The surface that this binder covers is a mostly greasy patch with polar edges, built from neighboring helices, strands and loops. It belongs to the GerMN domain-containing protein from Sphingobacteriales bacterium, and the sequence shown may be one domain of that protein.

Target sequence: MKKLFYIFTAISVLSCSNNADNNANEPVTNDTLAFGENAGDTLYFWNVNNEKSTRTKVLTDEVSNPNVQAIINGLNMVYPDILIRFSNITNDTLNVSIPQSEKLTQQIGTSGAAQFFATACVNLFEAHGINYIHFDFTAGDHAKPGIFSRQQFADIKEVK

The greasy part of the patch is formed by the target's Leu43, Phe45, Val58, Leu59, Met77, Val78, Tyr79 and Pro80. Around it lie polar and charged groups: Asp41, Thr42, Asn47, Asn49, Lys52, Thr60, Asp61 and Asn73. The structures and the changes in binding described here all come from computation; nobody has measured them.

The binder is an 87-residue minibinder, a small bundle of helices. The model could not place the starting design on the target with confidence, so its early contacts are unknown.

Starting binder: MENPMRNLYGATLEEIKEAIEEMKEEIAKENPEAGEILEKILKYMDKGDMEKVKEELEKLKKFGSKDPKIKAFLLRVLVAMYENLEN

Modelled complex:
Amino acid sequence: MKKLFYIFTAISVLSCSNNADNNANEPVTNDTLAFGENAGDTLYFWNVNNEKSTRTKVLTDEVSNPNVQAIINGLNMVYPDILIRFSNITNDTLNVSIPQSEKLTQQIGTSGAAQFFATACVNLFEAHGINYIHFDFTAGDHAKPGIFSRQQFADIKEVK
Amino acid sequence: MENPMRNLYGATLEEIKEAIEEMKEEIAKENPEAGEILEKILKYMDKGDMEKVKEELEKLKKFGSKDPKIKAFLLRVLVAMYENLEN
């Protein structure tokens, strides 16, 4: 059993405390950032092949600065069993959670988890001002919580 | 009723076809032209003509800009098709 699992359990206790203090802020922040429903016609999506290090733009609208919630909404449409929730942005780090992580950590294998994170990160890094993404969830056999940098995906090349 | 925007990641081509059939009736009620395009997609899938399927899917984009349901459907179908045809 990895020690990161216990560390994120303790963060869950802190999240309960923060949720008590931050529930009004986080729900209001999520409502303010819920532009995805109001901006749903401006979303575009990158389909990523992690093994080939390629990305293809599935919807080619000319959205130059999509907001984070709109990107999360698109990811959740593609992966409805692995829901990402916005938590906050601290400096240039986007913090998100995956409240129901069992599909990600137990059911799609290590390659599937890597493919999910590559797709999620490549799309989320379309938001301006984000250089790191922190995923918070309960660790499992094939995935653990962690931080991804924009540079980790710099090698993924656009193809048609 | 279950969500008509069914989960398509990891879907087979037959499951993608079933999803298109389910959504066609709902989409065609409000947008008959989009419904006709979906009929062509199903026909070309039956023939295995995936180039024509891609061409017809591109025609649906103009309806997706004003209809979030069509955009979400397009997103799921295109991602699933790319997973089946290019991997």

The first round combined Tyr9His in a loop, Lys61Met in helix 3, and Leu75Ile and Glu86Asp in helix 4. Together they came out behind in the prediction, and the baseline stayed as it was. Neither design had a reliable modelled placement, so no contact can explain the result.

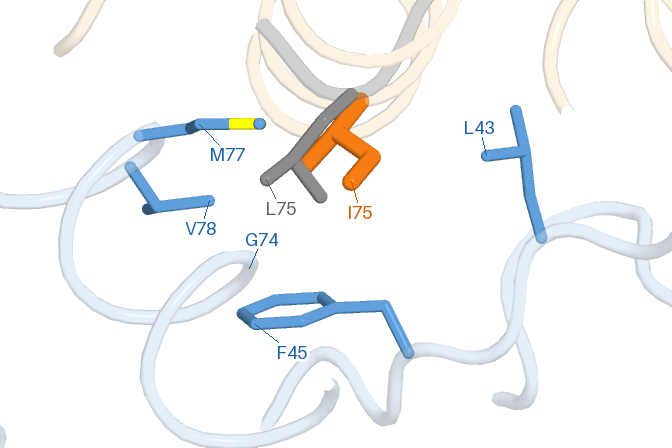
Leu75Ile, with the old side chain in gray, the new one in orange and the target's Leu43, Phe45, Gly74, Met77 and Val78 in blue; the old binder is laid onto the new pose. The close-ups each come from a single predicted structure, whose polar contacts are dashed; some don't hold up in repeat predictions, and the text doesn't count them.

Round two brought Met5Glu, in the loop before helix 1, and Glu83Gln, in helix 4. This pair was more likely to bind, by the model, and became the new baseline. In the new pose Glu5 had no lasting contact with the target, while Gln83 sat lightly against the target's Asn47. An uncharged amide may suit that polar neighbor, though the substitutions were not tested apart.

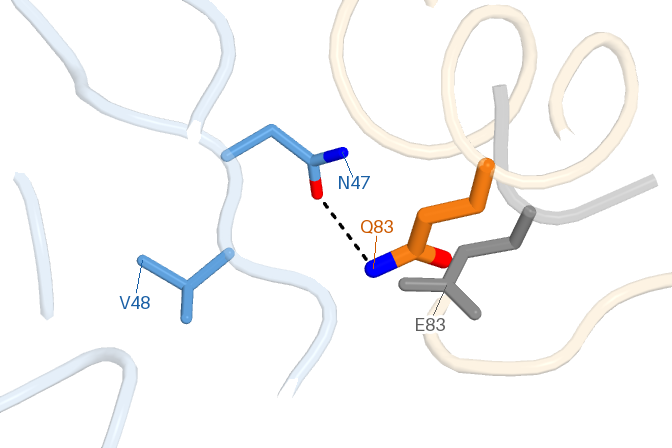
Glu83Gln beside the target's Asn47 and Val48.

Next came Tyr9Trp, Leu78Tyr and Gln83Arg. The calculation disfavored the set, and the baseline was kept. There, the binder's Tyr9 lay against the target's Tyr79, Leu78 covered the target's Val58, and Gln83 grazed Asn47. The variant's pose was too uncertain to show what replaced these contacts. One possibility is that the polar hydroxyl of Tyr78 suited greasy Val58 less well than leucine did.

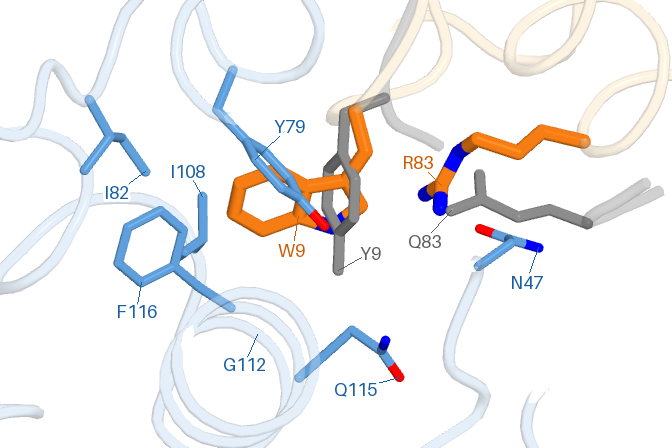
Tyr9Trp and Gln83Arg, with the target's Asn47, Tyr79, Ile82, Ile108, Gly112, Gln115 and Phe116.

The fourth round paired Tyr9Val with Pro68Arg, at the start of helix 4. The two were predicted to be advantageous together, and both were carried forward. Val9 kept the contact with the target's Tyr79 using a smaller greasy side chain. Pro68 had touched nothing on the target, whereas Arg68 lightly met Met77. Either substitution could have brought the gain.

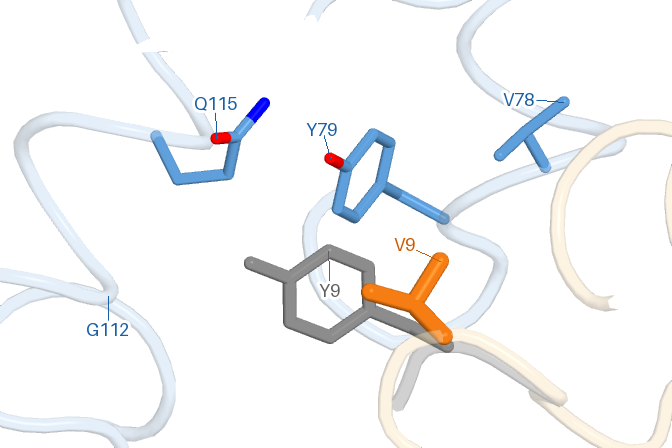
Tyr9Val near the target's Val78, Tyr79, Gly112 and Gln115.

In round five, helix 4 received Arg76Lys and Glu86Asp. The variant was less likely to bind, by the model, so neither was kept. Arg76 had rested on the target's Met77 while its side chain hydrogen-bonded to that residue's backbone; Lys76 kept only the packing. Glu86 had hydrogen-bonded to the target's Asn47 and Asn49, and Asp86 lost both bonds, though the binder's backbone there still bonded to Lys52. Aspartate is shorter than glutamate, which may be why it fell short.

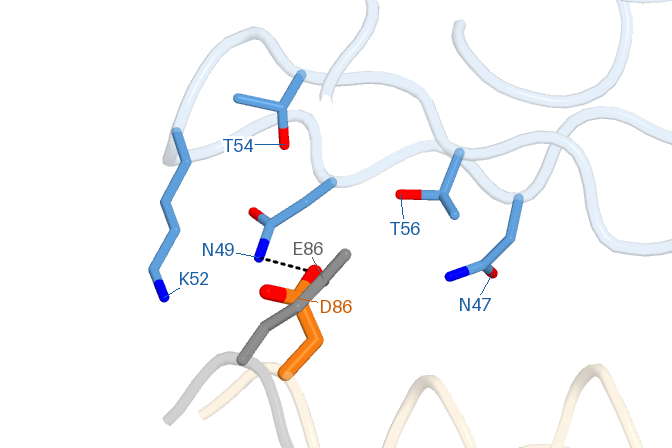
Glu86Asp, with the target's Asn47, Asn49, Lys52, Thr54 and Thr56.

Round six made three side chains smaller or simpler: Asn7Gly in the first loop, Gly64Ala in helix 3 and Tyr82Ala in helix 4. Strictly, only positions 7 and 82 shrank, since alanine is larger than glycine. The trio came out ahead in the prediction and was carried forward. This was despite the loss of Asn7's hydrogen bond to the target's Asp81; Gly7 merely brushed Val78 and Pro80. Ala82 lay lightly against Asn47 and Val58, and residue 64 had no steady contact before or after. Elsewhere, Arg68 formed a salt bridge with the target's Asp41, an attraction of opposite charges that may have helped.

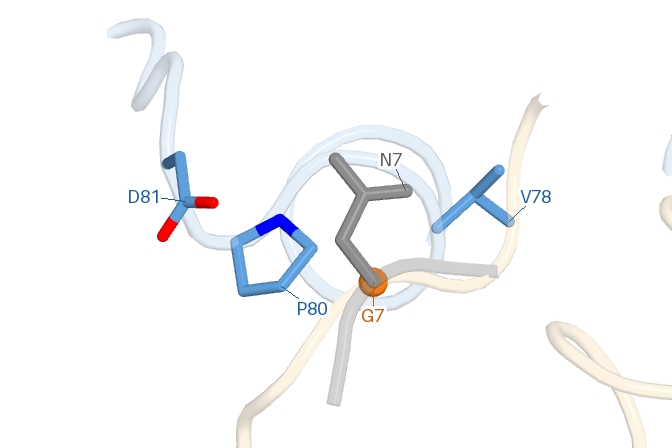
Asn7Gly near the target's Val78, Pro80 and Asp81.

A single substitution followed, Gln83Thr. It was predicted to be tolerated, with binding about unchanged, and the baseline stayed. Gln83 had hydrogen-bonded to the target's Asn47, but Thr83 only skimmed it. The Arg68–Asp41 salt bridge and Glu86's bond to Asn47 also disappeared from the model. Why these losses cost so little is not clear from the contacts.

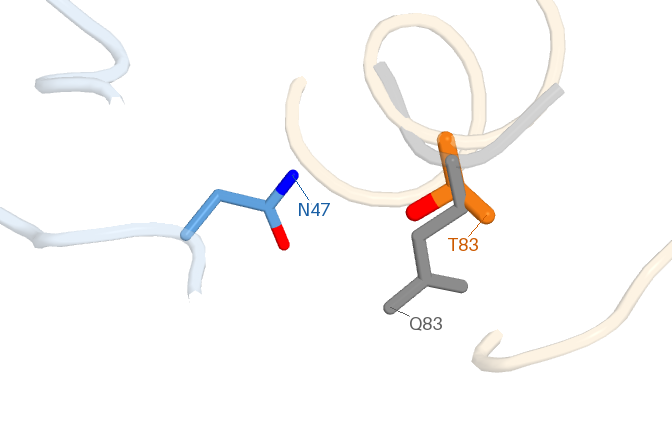
Gln83Thr beside the target's Asn47.

Round eight joined Ala82Leu to Gln83Ser. The calculation strongly disfavored the pair, and it was dropped. Leu82 pressed on the target's Asn47 and Thr56, where Ala82 had made only light contact with Asn47 and Val58. Ser83 lost the hydrogen bond to Asn47, as Thr83 had done. A bulky greasy side chain may sit poorly against those polar neighbors, although the round does not separate the two changes.

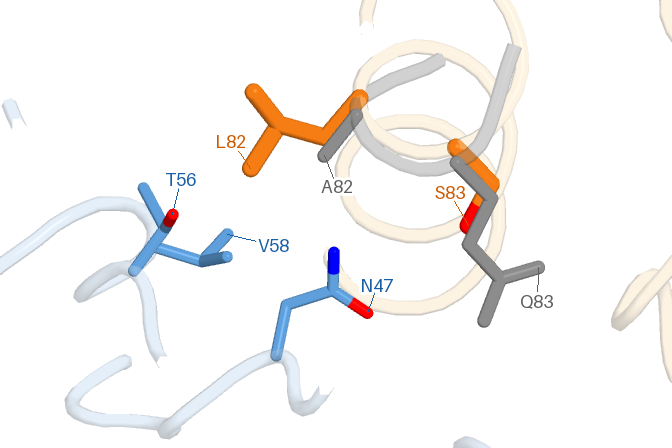
Ala82Leu and Gln83Ser, with the target's Asn47, Thr56 and Val58.

Leucine returned at position 82 in round nine, alongside Lys61Gln and Ala64Leu in helix 3. This combination also fell behind the baseline in the prediction and was not kept. Lys61 had packed against the target's Leu59 and formed a salt bridge with Asp61; Gln61 had only faint contact with Lys57, Val58 and Leu59. Leu64 gained packing on Leu59, and Leu82 again leaned on Asn47. Losing the positive charge opposite Asp61 may have outweighed the added greasy contact.

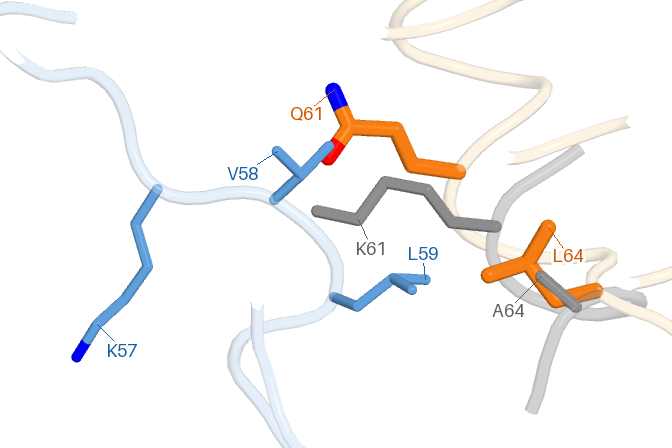
Lys61Gln and Ala64Leu near the target's Lys57, Val58 and Leu59, with the old binder laid onto the new pose.

The tenth round tried Lys61Met, Lys71Gly and Leu74His. Binding was predicted to be badly damaged, and the baseline was unchanged. The whole pose shifted: Met61 moved onto the target's Ala10 and Ile11, Gly71 gave up Lys71's contacts with Asp41, Thr42 and Met77, and His74 no longer met Leu59. Removing two positive charges near the target's aspartates is a plausible contributor.

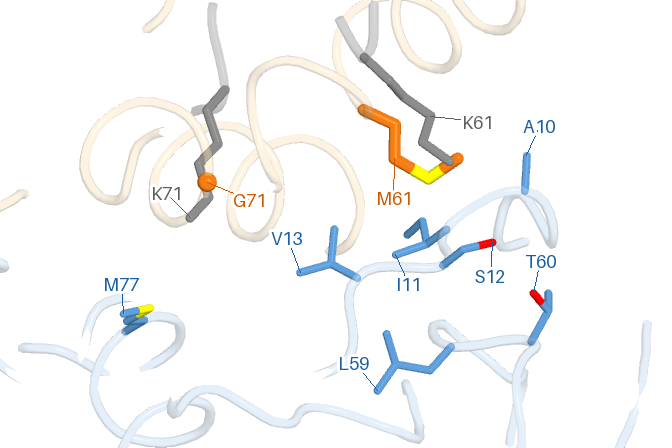
Lys61Met and Lys71Gly, with the target's Ala10, Ile11, Ser12, Val13, Leu59, Thr60 and Met77.

Round eleven altered one stretch of helix 4 with Leu75Arg, Arg76Tyr and Val79Asn. The result was far less likely to bind, by the model, and none was retained. In the baseline, Leu75 was buried against the target's Phe45, Leu59, Gly74, Met77 and Val78, while Val79 covered Phe45 and Val78. The variant could not be placed reliably. Putting a charge at 75 and a polar amide at 79 probably suited this greasy patch badly.

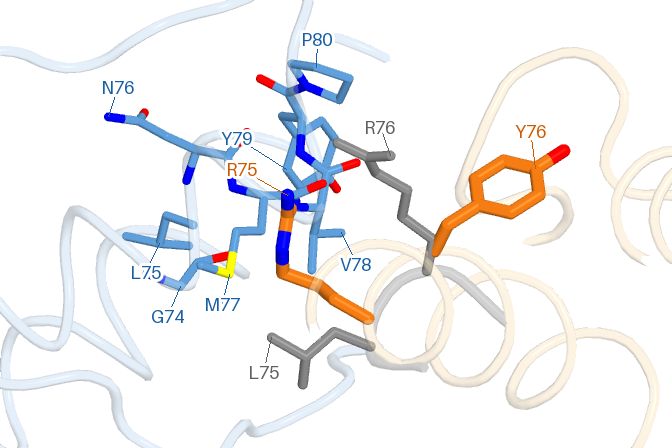
Leu75Arg and Arg76Tyr, laid onto the earlier pose, with the target's Gly74, Leu75, Asn76, Met77, Val78, Tyr79 and Pro80.

Four substitutions made up the next round: Arg68Asp, Lys71Tyr and Ala82Tyr in helix 4, and Asn87Asp at the chain's end. They came out far behind in the prediction, leaving the baseline in place. Asp68 lost the salt bridge with the target's Asp41. Tyr71 kept a hydrogen bond to Thr42's backbone and gained Leu43, and Tyr82 reached Thr56 and Val58, yet these contacts did not rescue the score of the set. Two negative charges facing each other, Asp68 and Asp41, may be part of the cause.

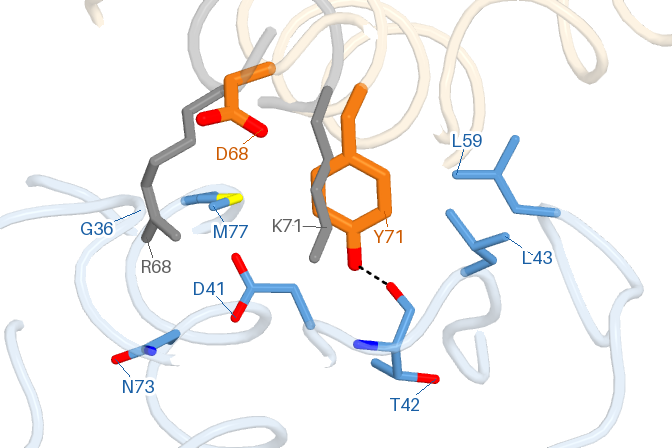
Lys71Tyr and Arg68Asp near the target's Gly36, Asp41, Thr42, Leu43, Leu59, Asn73 and Met77.

Round thirteen made one change, Ser65Arg, near the end of helix 3. It was favored by the calculation and joined the baseline. Ser65 had no steady contact with the target; Arg65 packed against Leu43 and formed a salt bridge with Asp61. That new charge pairing probably explains the gain, even though Arg68 and Lys71 let go of Asp41.

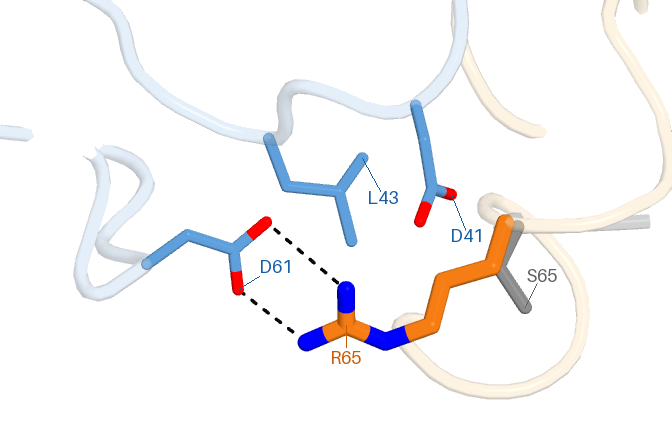
Ser65Arg, with the target's Asp41, Leu43 and Asp61.

Arg65Ser then undid that change, in company with Gly7Asn, Val9Phe and Leu13Lys, the last in helix 1. The calculation disfavored this set by a wide margin, and nothing was carried forward. Ser65 lost both the salt bridge and the Leu43 contact, and Lys61 came away from Leu59. Phe9 still met the target's Tyr79, and position 13 never touched the target. Loss of the charge pair at 65 fits the previous round, but the other three changes may share the blame.

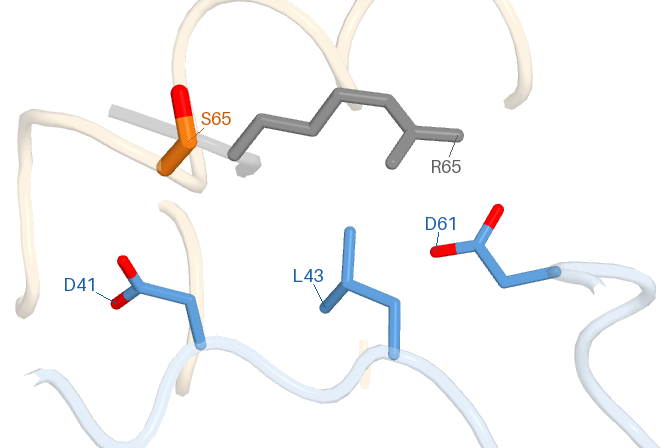
Arg65Ser, with the target's Asp41, Leu43 and Asp61.

Arg76Gln was tested alone in round fifteen. By the prediction it made practically no difference, so Arg76 stayed. Gln76 kept the side-chain hydrogen bond to the backbone of the target's Met77 but lost the packing on that residue. Keeping the polar bond may be enough here.

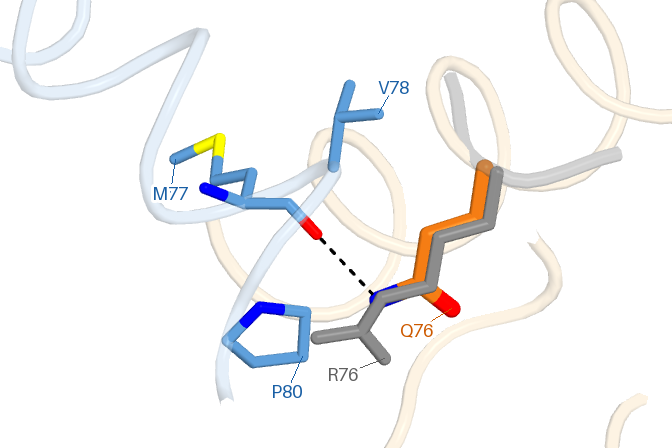
Arg76Gln near the target's Met77, Val78 and Pro80.

Round sixteen combined Glu5Ala and Gly7Ala in the first loop with Ala64Ser and Gln83Glu. The set was predicted to be severely damaging and was rejected. Ala5 lost a faint contact with the target's Pro80, while Ala7 gained a firmer one. Ser64 no longer met Leu43, and Glu83 lost its hydrogen bond to Asn47. Thr83 had lost that bond at no predicted cost, so these contacts do not account for so large a drop.

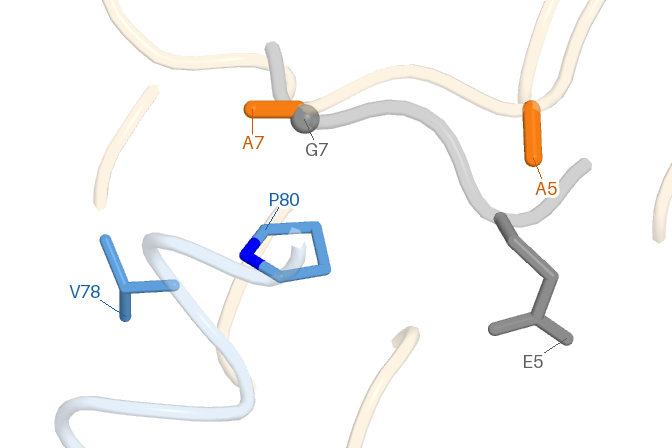
Gly7Ala and Glu5Ala near the target's Val78 and Pro80.

Round seventeen changed four positions away from the target: Glu2Asn, Ala19Tyr, Gly35Ala and Lys69Arg. The design came out ahead in the prediction, and all four were carried forward. None of these residues had a steady contact with the target before or after, so the interface does not explain the gain. Alanine suits a helix better than glycine, so Gly35Ala in helix 2 may have steadied the binder itself.

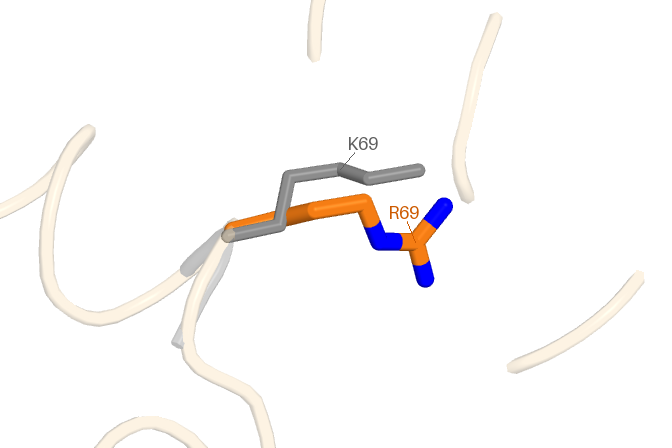
Lys69Arg, with no target residue close enough to be drawn.

Round eighteen paired Ala64Ile with Lys71Arg. It was less likely to bind, by the model, and the baseline stood. Ile64 touched the target's Leu43 more weakly than Ala64 had. Arg71 exchanged Lys71's hydrogen bond to the backbone of Thr42 for one to Ala39, and Lys61 and Arg65 both lost Leu43. The larger isoleucine may have crowded this spot, but Lys71Arg could equally be responsible.

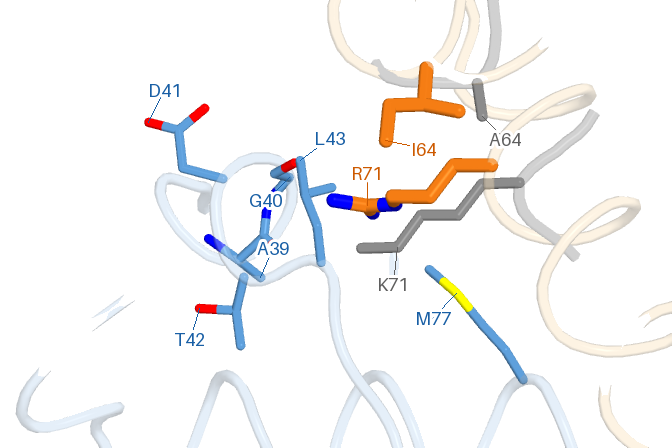
Lys71Arg and Ala64Ile, with the target's Ala39, Gly40, Asp41, Thr42, Leu43 and Met77.

The best design overall was therefore the baseline set in round seventeen. It is predicted to bind far better than the start, and its modelled interface is confident. Whether it binds in reality is unknown.

Final binder: MNNPERGLVGATLEEIKEYIEEMKEEIAKENPEAAEILEKILKYMDKGDMEKVKEELEKLKKFARKDRRIKAFLLRVLVAMAQNLEN

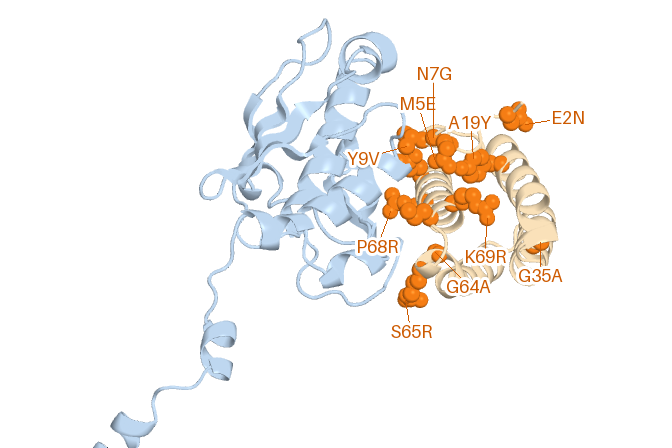
The whole final complex, with the target in pale blue, the binder in pale orange and the side chains that differ from the start as orange spheres.

What this target wants, according to the predictions, is a greasy stripe along helix 4 with charged and polar groups around it. Leu74, Leu75, Leu78 and Val79 cover the target's Phe45, Val58, Leu59, Met77 and Val78, and every set that replaced any of them fared worse. In the first loop, a modest greasy side chain such as Val9 is favored against Tyr79.

Beside the stripe, positive charge is favored. Arg65 facing Asp61 has the clearest support, because it was tested alone. Lys61 and Lys71 look worth keeping too, though their replacements were always tested in groups. Position 64 seems to want alanine: serine, leucine and isoleucine all appeared in losing sets.

At the polar end, Glu86 is favored for its bonds to Asn47 and Asn49, and shortening it to aspartate appeared only in sets that lost. Ala82 seems better than leucine or tyrosine. Positions 76 and 83 have some freedom: glutamine at 76 and threonine at 83 each made almost no difference alone. The predictions advise against polar or charged side chains within the greasy stripe, negative charge facing Asp41, and bulk at 64 or 82.